# Nanobody mutations against a Bacteroidota DUF2141 protein

The starting design is a 113-residue nanobody (VHH) that sits against the strands and neighbouring loops of a DUF2141 domain-containing protein from Bacteroidota. All structures and binding outcomes here are predictions, with no measurements behind them.

Target (possibly one domain of the protein): MKKISFILVFLLSFGIIAHSQSITFNITGIQKAIGRIHLGFFTNEKDYKIEKPTINKYISKKDLKNGKITVRFDDIPAGTYGVCLLDDENENGKMDYSFFIPQEGFGFSNYYHKGMSKPKFDSFKFDLDSGVHKVVEIKIRYM

Starting nanobody: DVQLQASGGGSVQAGGSLRLSCVASQNMSSFLYMGWYRQVPGSQRERVALIFLGKTSVAGSVEGRFTISRDNAKNSIYLQMNNLKPEDSAVYYCRAEYDGTYWGQGTQVTVSS

The two are predicted to dock like this:
Amino acid sequence: MKKISFILVFLLSFGIIAHSQSITFNITGIQKAIGRIHLGFFTNEKDYKIEKPTINKYISKKDLKNGKITVRFDDIPAGTYGVCLLDDENENGKMDYSFFIPQEGFGFSNYYHKGMSKPKFDSFKFDLDSGVHKVVEIKIRYM
Amino acid sequence: DVQLQASGGGSVQAGGSLRLSCVASQNMSSFLYMGWYRQVPGSQRERVALIFLGKTSVAGSVEGRFTISRDNAKNSIYLQMNNLKPEDSAVYYCRAEYDGTYWGQGTQVTVSS
């Protein structure tokens, strides 16, 4: 009786949750707990080339453990994506340069880019199908 | 092979402005990363500004005073430096990441009080 009531409330209040696909990002190679992580979602090569992400997510480093953060999103529409990561340690803008030299880290969904040329969208794109839970790996490389 | 040519340095009084230019020898739309760095003799080279996939960032010491920009038609990046201070005096280098790391030759900025 109470189980049916709680399920009904969830289905009526959060219908997207009942039908939402989800993505878990496993982010590795994070060097310091300063700044924050920016994820940019591109849906096609055209927007990637002009560097205009469709979705932007910001991730706090408060849960950083052994260079790793795992984060889940339940609100991403189904579709094709390529995800770019930027870790900008200088984002807080208040650091004293005499004690700290900020670095930039970057990464791509399911693709560890060893060169410095801009990778093709096809190299790191993935599909998120309706109702599917996707796990995406991003390993950060620092400049 | 990528060639980077930095220019626009010079001498100015404190409070003045300069605009640095860096021209790439090939289409920079394929570059992963471009940025401006500076170096004072006896110190390590420090990053001043960057462009990465539509995101720009500047060092905290120059926030609100320096702006990095990109003009794909001229195959160039710029560093607009406003309200210059004596501590901004340095050799400024542009950097690009493509199939390797490439540096411009540098351009001297000297700010007198």
């Amino acid at each position: 009786m109470k189980k049916i009531s709680f399920i009904l409330v969830f289905l009526l209040s959060f219908g997207i949750i009942a039908h939402s696909q989800s993505i878990t990002f496993n982010i590795t190679g994070i060097q310091k707990a300063i700044g924050r992580i920016h994820l940019g979602f591109f849906t096609n090569e055209k927007d990637y080339k002009i560097e205009k992400p469709t979705i932007n997510k910001y991730i706090s480093k408060k849960d950083l453990k052994n260079g790793k953060i795992t984060v889940r999103f339940d609100d991403i529409p189904a579709g094709t994506y390529g995800v770019c990561l930027l870790d900008d340690e200088n984002e807080n803008g208040k650091m004293d340069y005499s004690f700290f030299i900020p670095q930039e880290g970057f990464g791509f969904s399911n693709y560890y880019h060893k060169g410095m040329s801009k990778p093709k969208f096809d190299s790191f794109k993935f599909d998120l199908d309706s109702g599917v839970h996707k796990v995406v790996e991003i390993k950060i490389r620092y400049m | 092979d990528v060639q980077l040519q930095a220019s626009g340095g010079g001498s100015v009084q404190a409070g003045g402005s300069l605009r640095l230019s860096c021209v790439a020898s090939q289409n920079m739309s394929s570059f992963l990363y471009m940025g401006w760095y500076r170096q004072v003799p006896g110190s390590q080279r420090e990053r001043v500004a960057l462009i990465f996939l539509g995101k720009t960032s500047v060092a905290g010491s120059v926030e609100g005073r320096f702006t990095i920009s990109r003009d794909n038609a001229k195959n160039s990046i710029y560093l607009q430096m406003n309200n210059l201070k004596p501590e901004d005096s340095a050799v400024y280098y542009c950097r690009a990441e493509y199939d390797g790391t490439y540096w411009g030759q540098g351009t001297q900025v000297t700010v007198s009080s």

Numbering runs sequentially along each chain and follows no antibody scheme. CDR2 lies across the target's strands, with binder Phe52 against target Leu86 and Phe106. Leu32 in CDR1 meets target Phe106, Phe108 and Met116, while CDR3 runs beside target Met116 and Ser117. Framework Arg47 forms salt bridges with target Asp88 and Glu104.

Each design is compared with the reference, the best design so far, which is initially the starting nanobody.

## Tyr98 to Ser and Gly100 to Glu

Put simply, Tyr98 to Ser with Gly100 to Glu is predicted to make this binder stick less tightly. In the reference, Tyr98 in CDR3 rests against target Ser117 and shares a backbone hydrogen bond with it, while Gly100 grazes target Met116. The mutant cannot be placed reliably, so contacts do not explain the decline. Neither mutation is kept.

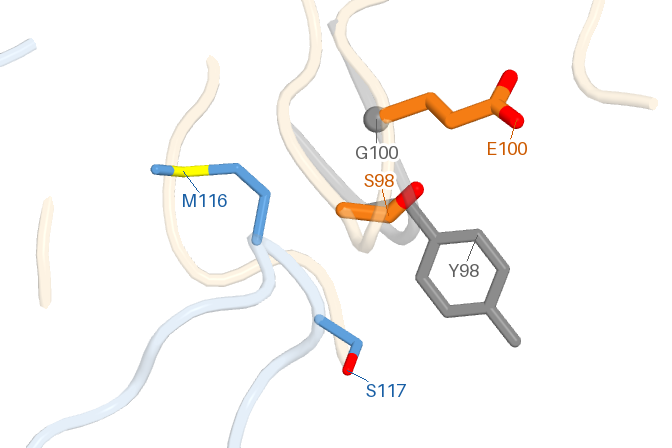
Tyr98 to Ser and Gly100 to Glu, laid onto the earlier pose near target Met116 and Ser117, with old side chains gray, new ones orange and target residues blue. In every panel, a dashed line is a polar contact in that particular model; the text goes by what most predictions agree on, which may be fewer bonds.

## Phe52 to Ile and Asp99 to Leu

On this prediction, Phe52 to Ile with Asp99 to Leu would make binding weaker. Phe52 lies against target Leu86 and Phe106, whereas Asp99 in CDR3 has no steady partner. Losing the ring may cost hydrophobic contact, but the mutant's position is uncertain and the two effects cannot be separated. The reference stands.

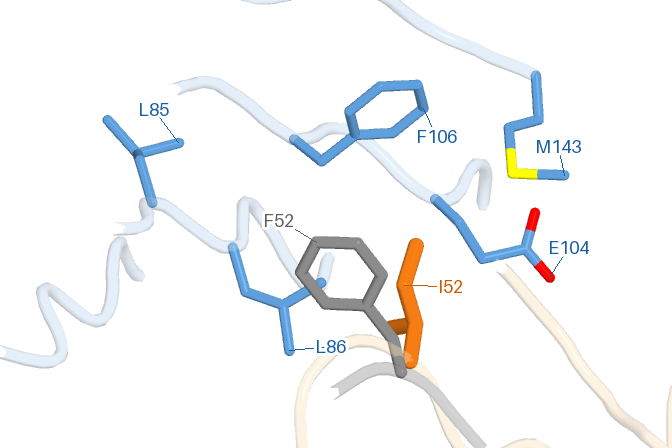
Phe52 to Ile, with target Leu85, Leu86, Glu104, Phe106 and Met143.

## Lys55 to Leu

The Lys55 to Leu mutant is expected to bind far more avidly than the reference. Lys55 in CDR2 touches target Leu86 and forms a salt bridge with target Glu91. Leucine gives up that bridge and settles against target His38, Gly40 and Leu86. The pose shifts: binder Phe52 reaches target Phe108, and binder Arg47 trades its bridge to target Asp88 for a hydrogen bond to the Glu89 backbone.

Covering this strand surface with a nonpolar side chain is probably worth more than the lost charge pairs. This design becomes the reference.

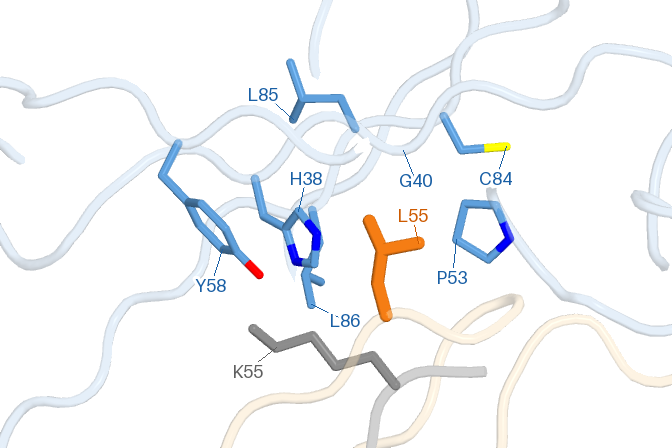
Lys55 to Leu, with target His38, Gly40, Cys84, Leu86 and nearby residues.

## Ser30 to Arg and Val58 to Ile

Put simply, Ser30 to Arg with Val58 to Ile leaves the binder sticking about as before, according to the prediction. Position 30 in CDR1 keeps its backbone hydrogen bond to target Lys118, which needs no particular side chain. In CDR2, Val58 brushes target Asn90, and isoleucine adds only a light touch on target Asp88. Binder Glu97 gains contact with target Met143, but neither mutation is carried forward.

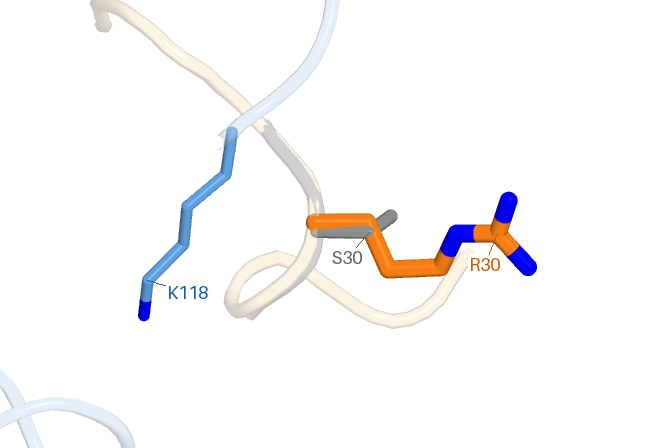
Ser30 to Arg, with target Lys118.

## Leu53 to Ala and Asp99 to Arg

On this prediction, Leu53 to Ala with Asp99 to Arg would make binding stronger. Leu53 in CDR2 sits among target Tyr48, Glu51, Cys84, Phe108 and Lys118. The smaller alanine contacts target Phe42 and Cys84, and its backbone hydrogen-bonds to target Glu51. Neighbouring binder Phe52 gains target Cys84 and Leu85, suggesting that less bulk lets the loop seat more closely.

Where Asp99 only skims target Met116, Arg99 makes a backbone hydrogen bond with it. Either mutation could contribute, and both enter the new reference.

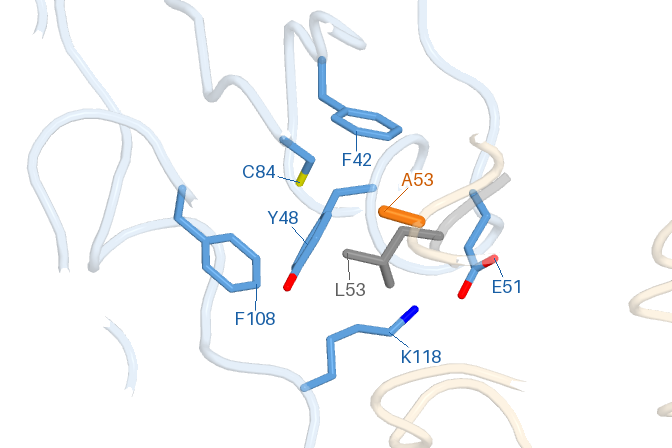
Leu53 to Ala, with target Phe42, Tyr48, Glu51, Cys84, Phe108 and Lys118.

## Phe52 to Tyr

The Phe52 to Tyr mutant is expected to bind less avidly than the reference. Phe52 now nestles among target Cys84, Leu85, Leu86, Phe106 and Phe108. Tyrosine hydrogen-bonds to the target's Gly107 backbone but loses Leu85. Binder Leu32 also loses target Met116, and binder Leu55 loses target Cys84. The new bond apparently does not repay the cost of fitting a hydroxyl into this hydrophobic site, and Phe52 stays.

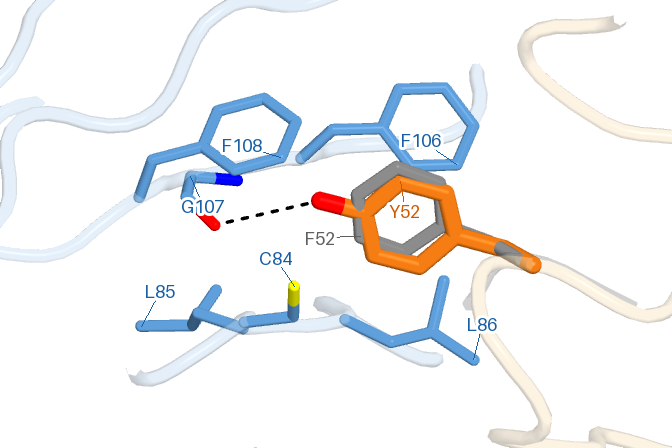
Phe52 to Tyr, with target Cys84, Leu85, Leu86, Phe106, Gly107 and Phe108.

## Ala59 to Leu

Put simply, Ala59 to Leu is predicted to leave the binder's grip much as it is. Ala59 in CDR2 makes glancing contact with target Asn90, and leucine merely brushes Asn90 and Tyr97. Extra hydrophobic bulk probably buries little at this edge of the interface. The reference is unchanged.

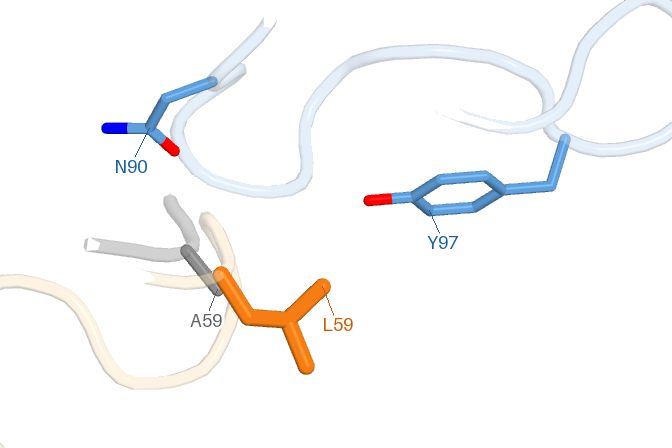
Ala59 to Leu, with target Asn90 and Tyr97.

## Leu32 to Arg

On this prediction, Leu32 to Arg would make binding much weaker. Leu32 fits against target Phe106, Met116 and Ser117. Arginine hydrogen-bonds to the target backbone at Gly115 and Met116, but leaves Phe106 and brings its positive charge near target Arg141. Binder Phe52 loses target Leu86, and binder Ser29 and Ala53 lose backbone hydrogen bonds. Repulsion and disturbed packing plausibly outweigh the new bonds, and Leu32 stays.

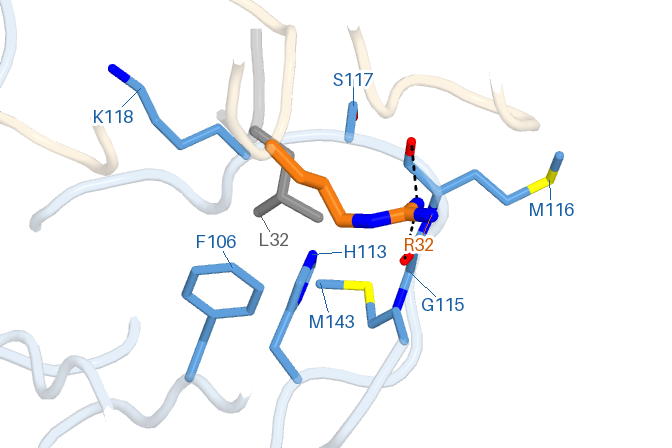
Leu32 to Arg, with target Phe106, Gly115, Met116, Ser117, Met143 and nearby residues.

## Tyr98 to Phe

The Tyr98 to Phe mutant is expected to bind about as avidly as the reference. Both rings rest against target Ser117, so the hydroxyl appears dispensable. The reference keeps Tyr98.

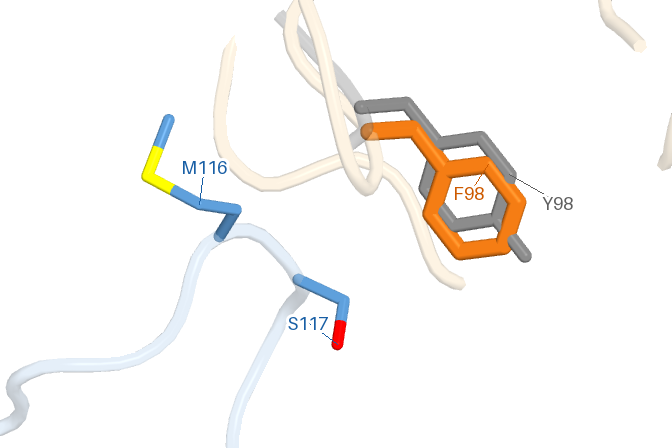
Tyr98 to Phe, with target Met116 and Ser117.

## Leu55 to Ser

Put simply, Leu55 to Ser is predicted to loosen the binder's hold. Leucine spans target His38, Gly40, Cys84, Leu85 and Leu86, while serine reaches only Leu86. Like the original lysine, this small polar residue seems a poorer match for a patch that rewards nonpolar bulk. Leu55 stays.

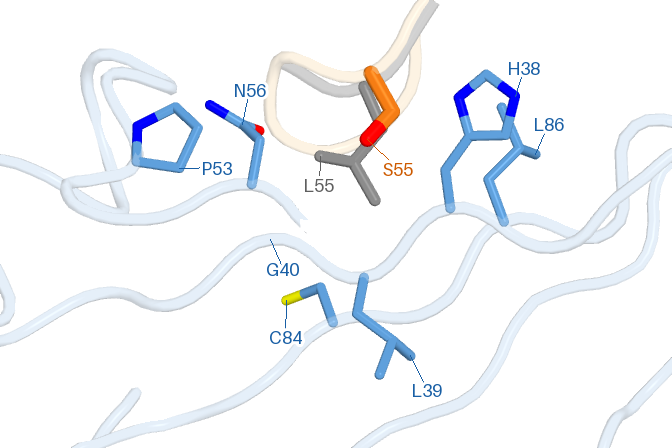
Leu55 to Ser, with target His38, Gly40, Cys84, Leu86 and nearby residues.

## Phe52 to Thr and Arg95 to His

On this prediction, Phe52 to Thr with Arg95 to His would make binding far weaker. Threonine only grazes target Glu51 and Leu86, vacating the hydrophobic site that Phe52 fills. In CDR3, Arg95 lightly touches target Glu104, and histidine finds no lasting partner. Binder Leu55 and Asn72 lose contacts too. The missing ring is the likelier cause, though this pair cannot establish that. Both mutations are dropped.

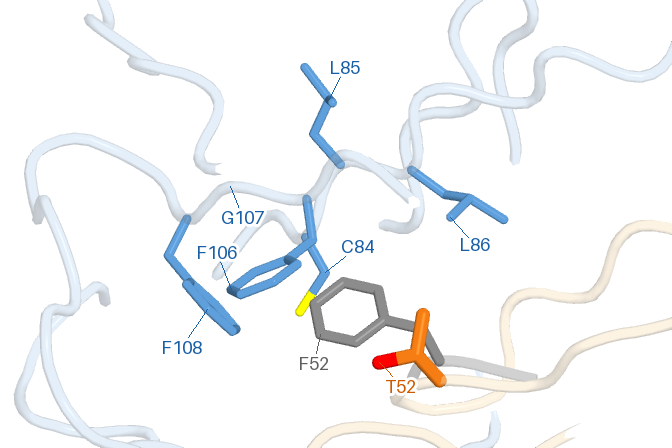
Phe52 to Thr, with target Cys84, Leu85, Leu86, Phe106, Gly107 and Phe108.

## Leu32 to Ala and Ser57 to Arg

The mutant with Leu32 to Ala and Ser57 to Arg is expected to bind far less avidly than the reference. Alanine gives up target Phe106 and Ser117 and scarcely reaches Met116. In CDR2, Ser57 hydrogen-bonds to target Asp88; arginine forms a salt bridge there but also approaches the like-charged target Arg36. The pose shifts, and binder Phe52 loses target Cys84 and Leu85. Lost packing, repulsion or both may be responsible, and the reference stands.

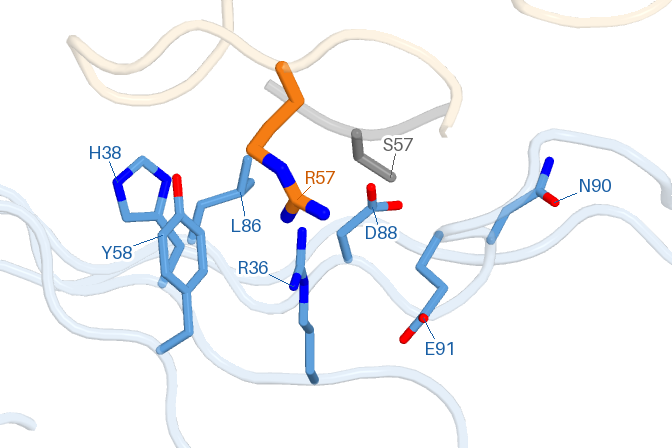
Ser57 to Arg, with target Arg36, His38, Leu86, Asp88 and nearby residues.

## Arg99 to Gly

Put simply, Arg99 to Gly leaves the predicted grip about the same. Glycine preserves the backbone hydrogen bond with target Met116, so the arginine side chain seems to add little. The earlier gain may therefore stem from Ala53, from removing Asp99, or from both. The reference retains Arg99.

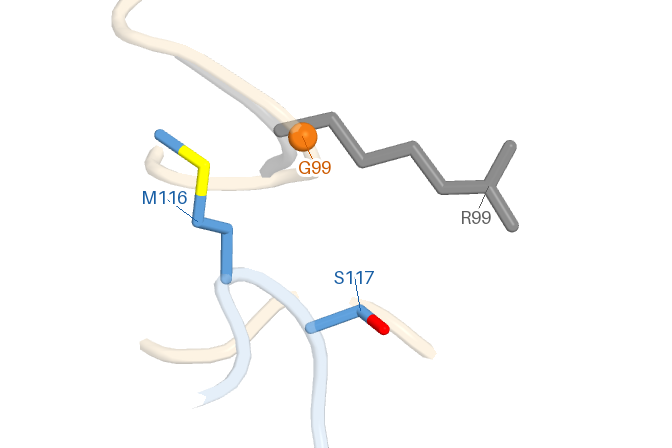
Arg99 to Gly, with target Met116 and Ser117.

## Tyr33 to Arg and Gly54 to Val

On this prediction, Tyr33 to Arg with Gly54 to Val would make binding much weaker. In CDR1, arginine exchanges Tyr33's contact with target Met143 for a salt bridge to target Glu104. In CDR2, valine loses Gly54's backbone hydrogen bond to target Glu51 and presses against target Phe42, Tyr48, Glu51, Cys84 and Lys118.

The pose shifts, separating binder Leu32 from target Phe106, Tyr37 from target Glu104, and Phe52 from target Cys84. Valine may crowd the loop, but its effect is not isolated. Neither mutation is kept.

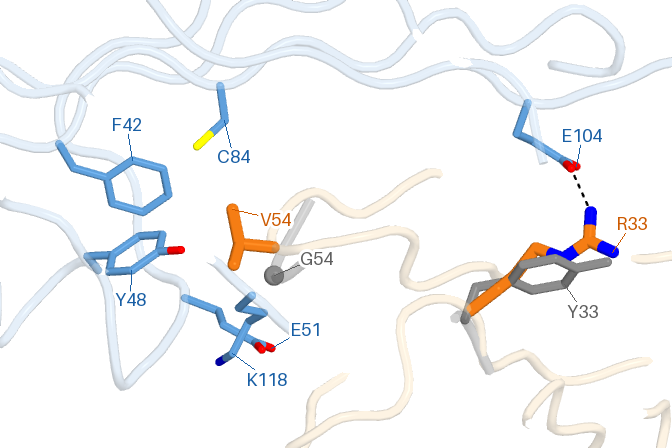
Gly54 to Val and Tyr33 to Arg, with the old binder laid onto the new pose near target Phe42, Tyr48, Glu51, Cys84, Glu104 and Lys118.

## Ser29 to Gly

The Ser29 to Gly mutant is expected to bind about as avidly as the reference. Ser29 in CDR1 hydrogen-bonds through its backbone to target Lys118, whereas glycine only skims target Lys49 and Lys118. Elsewhere, binder Ser57 replaces Tyr37 as a hydrogen-bond partner of target Glu104, and binder Leu50 gains target Met143. These changes may offset one another, and Ser29 stays.

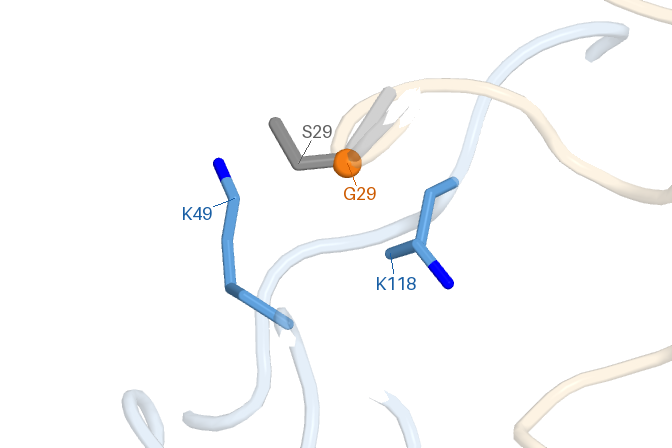
Ser29 to Gly, with target Lys49 and Lys118.

## The resulting design

The best design carries Leu53 to Ala, Lys55 to Leu and Asp99 to Arg. It is predicted to bind far better than the start, with a confidently modelled interface.

Final nanobody: DVQLQASGGGSVQAGGSLRLSCVASQNMSSFLYMGWYRQVPGSQRERVALIFAGLTSVAGSVEGRFTISRDNAKNSIYLQMNNLKPEDSAVYYCRAEYRGTYWGQGTQVTVSS

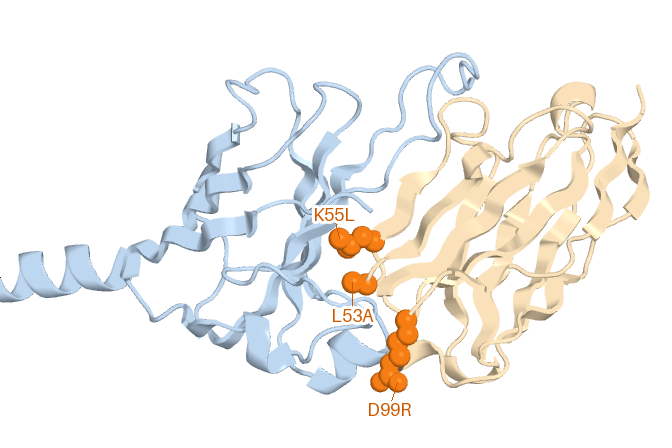
The final complex, with the target pale blue, the binder pale orange and side chains that differ from the start as orange spheres.

## What this target wants from a binder

The predictions favor a closely fitted hydrophobic centre built around CDR2. Binder position 52 suits phenylalanine, against target Cys84, Leu85, Leu86, Phe106 and Phe108. Position 55 suits leucine, covering the strands near target His38 and Gly40, and Leu32 extends the nonpolar contact to target Phe106 and Met116. Small residues at binder positions 53 and 54, with their backbones bonded to target Glu51, also look favorable, although only paired mutations support this.

Around this centre, binder Arg47 and Arg70 pair with target Glu104 and Glu51, and Ser57 hydrogen-bonds to target Asp88. Binder positions 29, 30, 58, 59, 98 and 99 accept at least one substitution with little predicted effect, and several of them bond through the backbone.

The predictions argue against polar or charged side chains at binder positions 32, 52 and 55, and probably against shrinking them. Positive charge near target Arg141 or Arg36 is also suspect. A new hydrogen bond or salt bridge appears to be a poor trade when it disturbs the hydrophobic centre.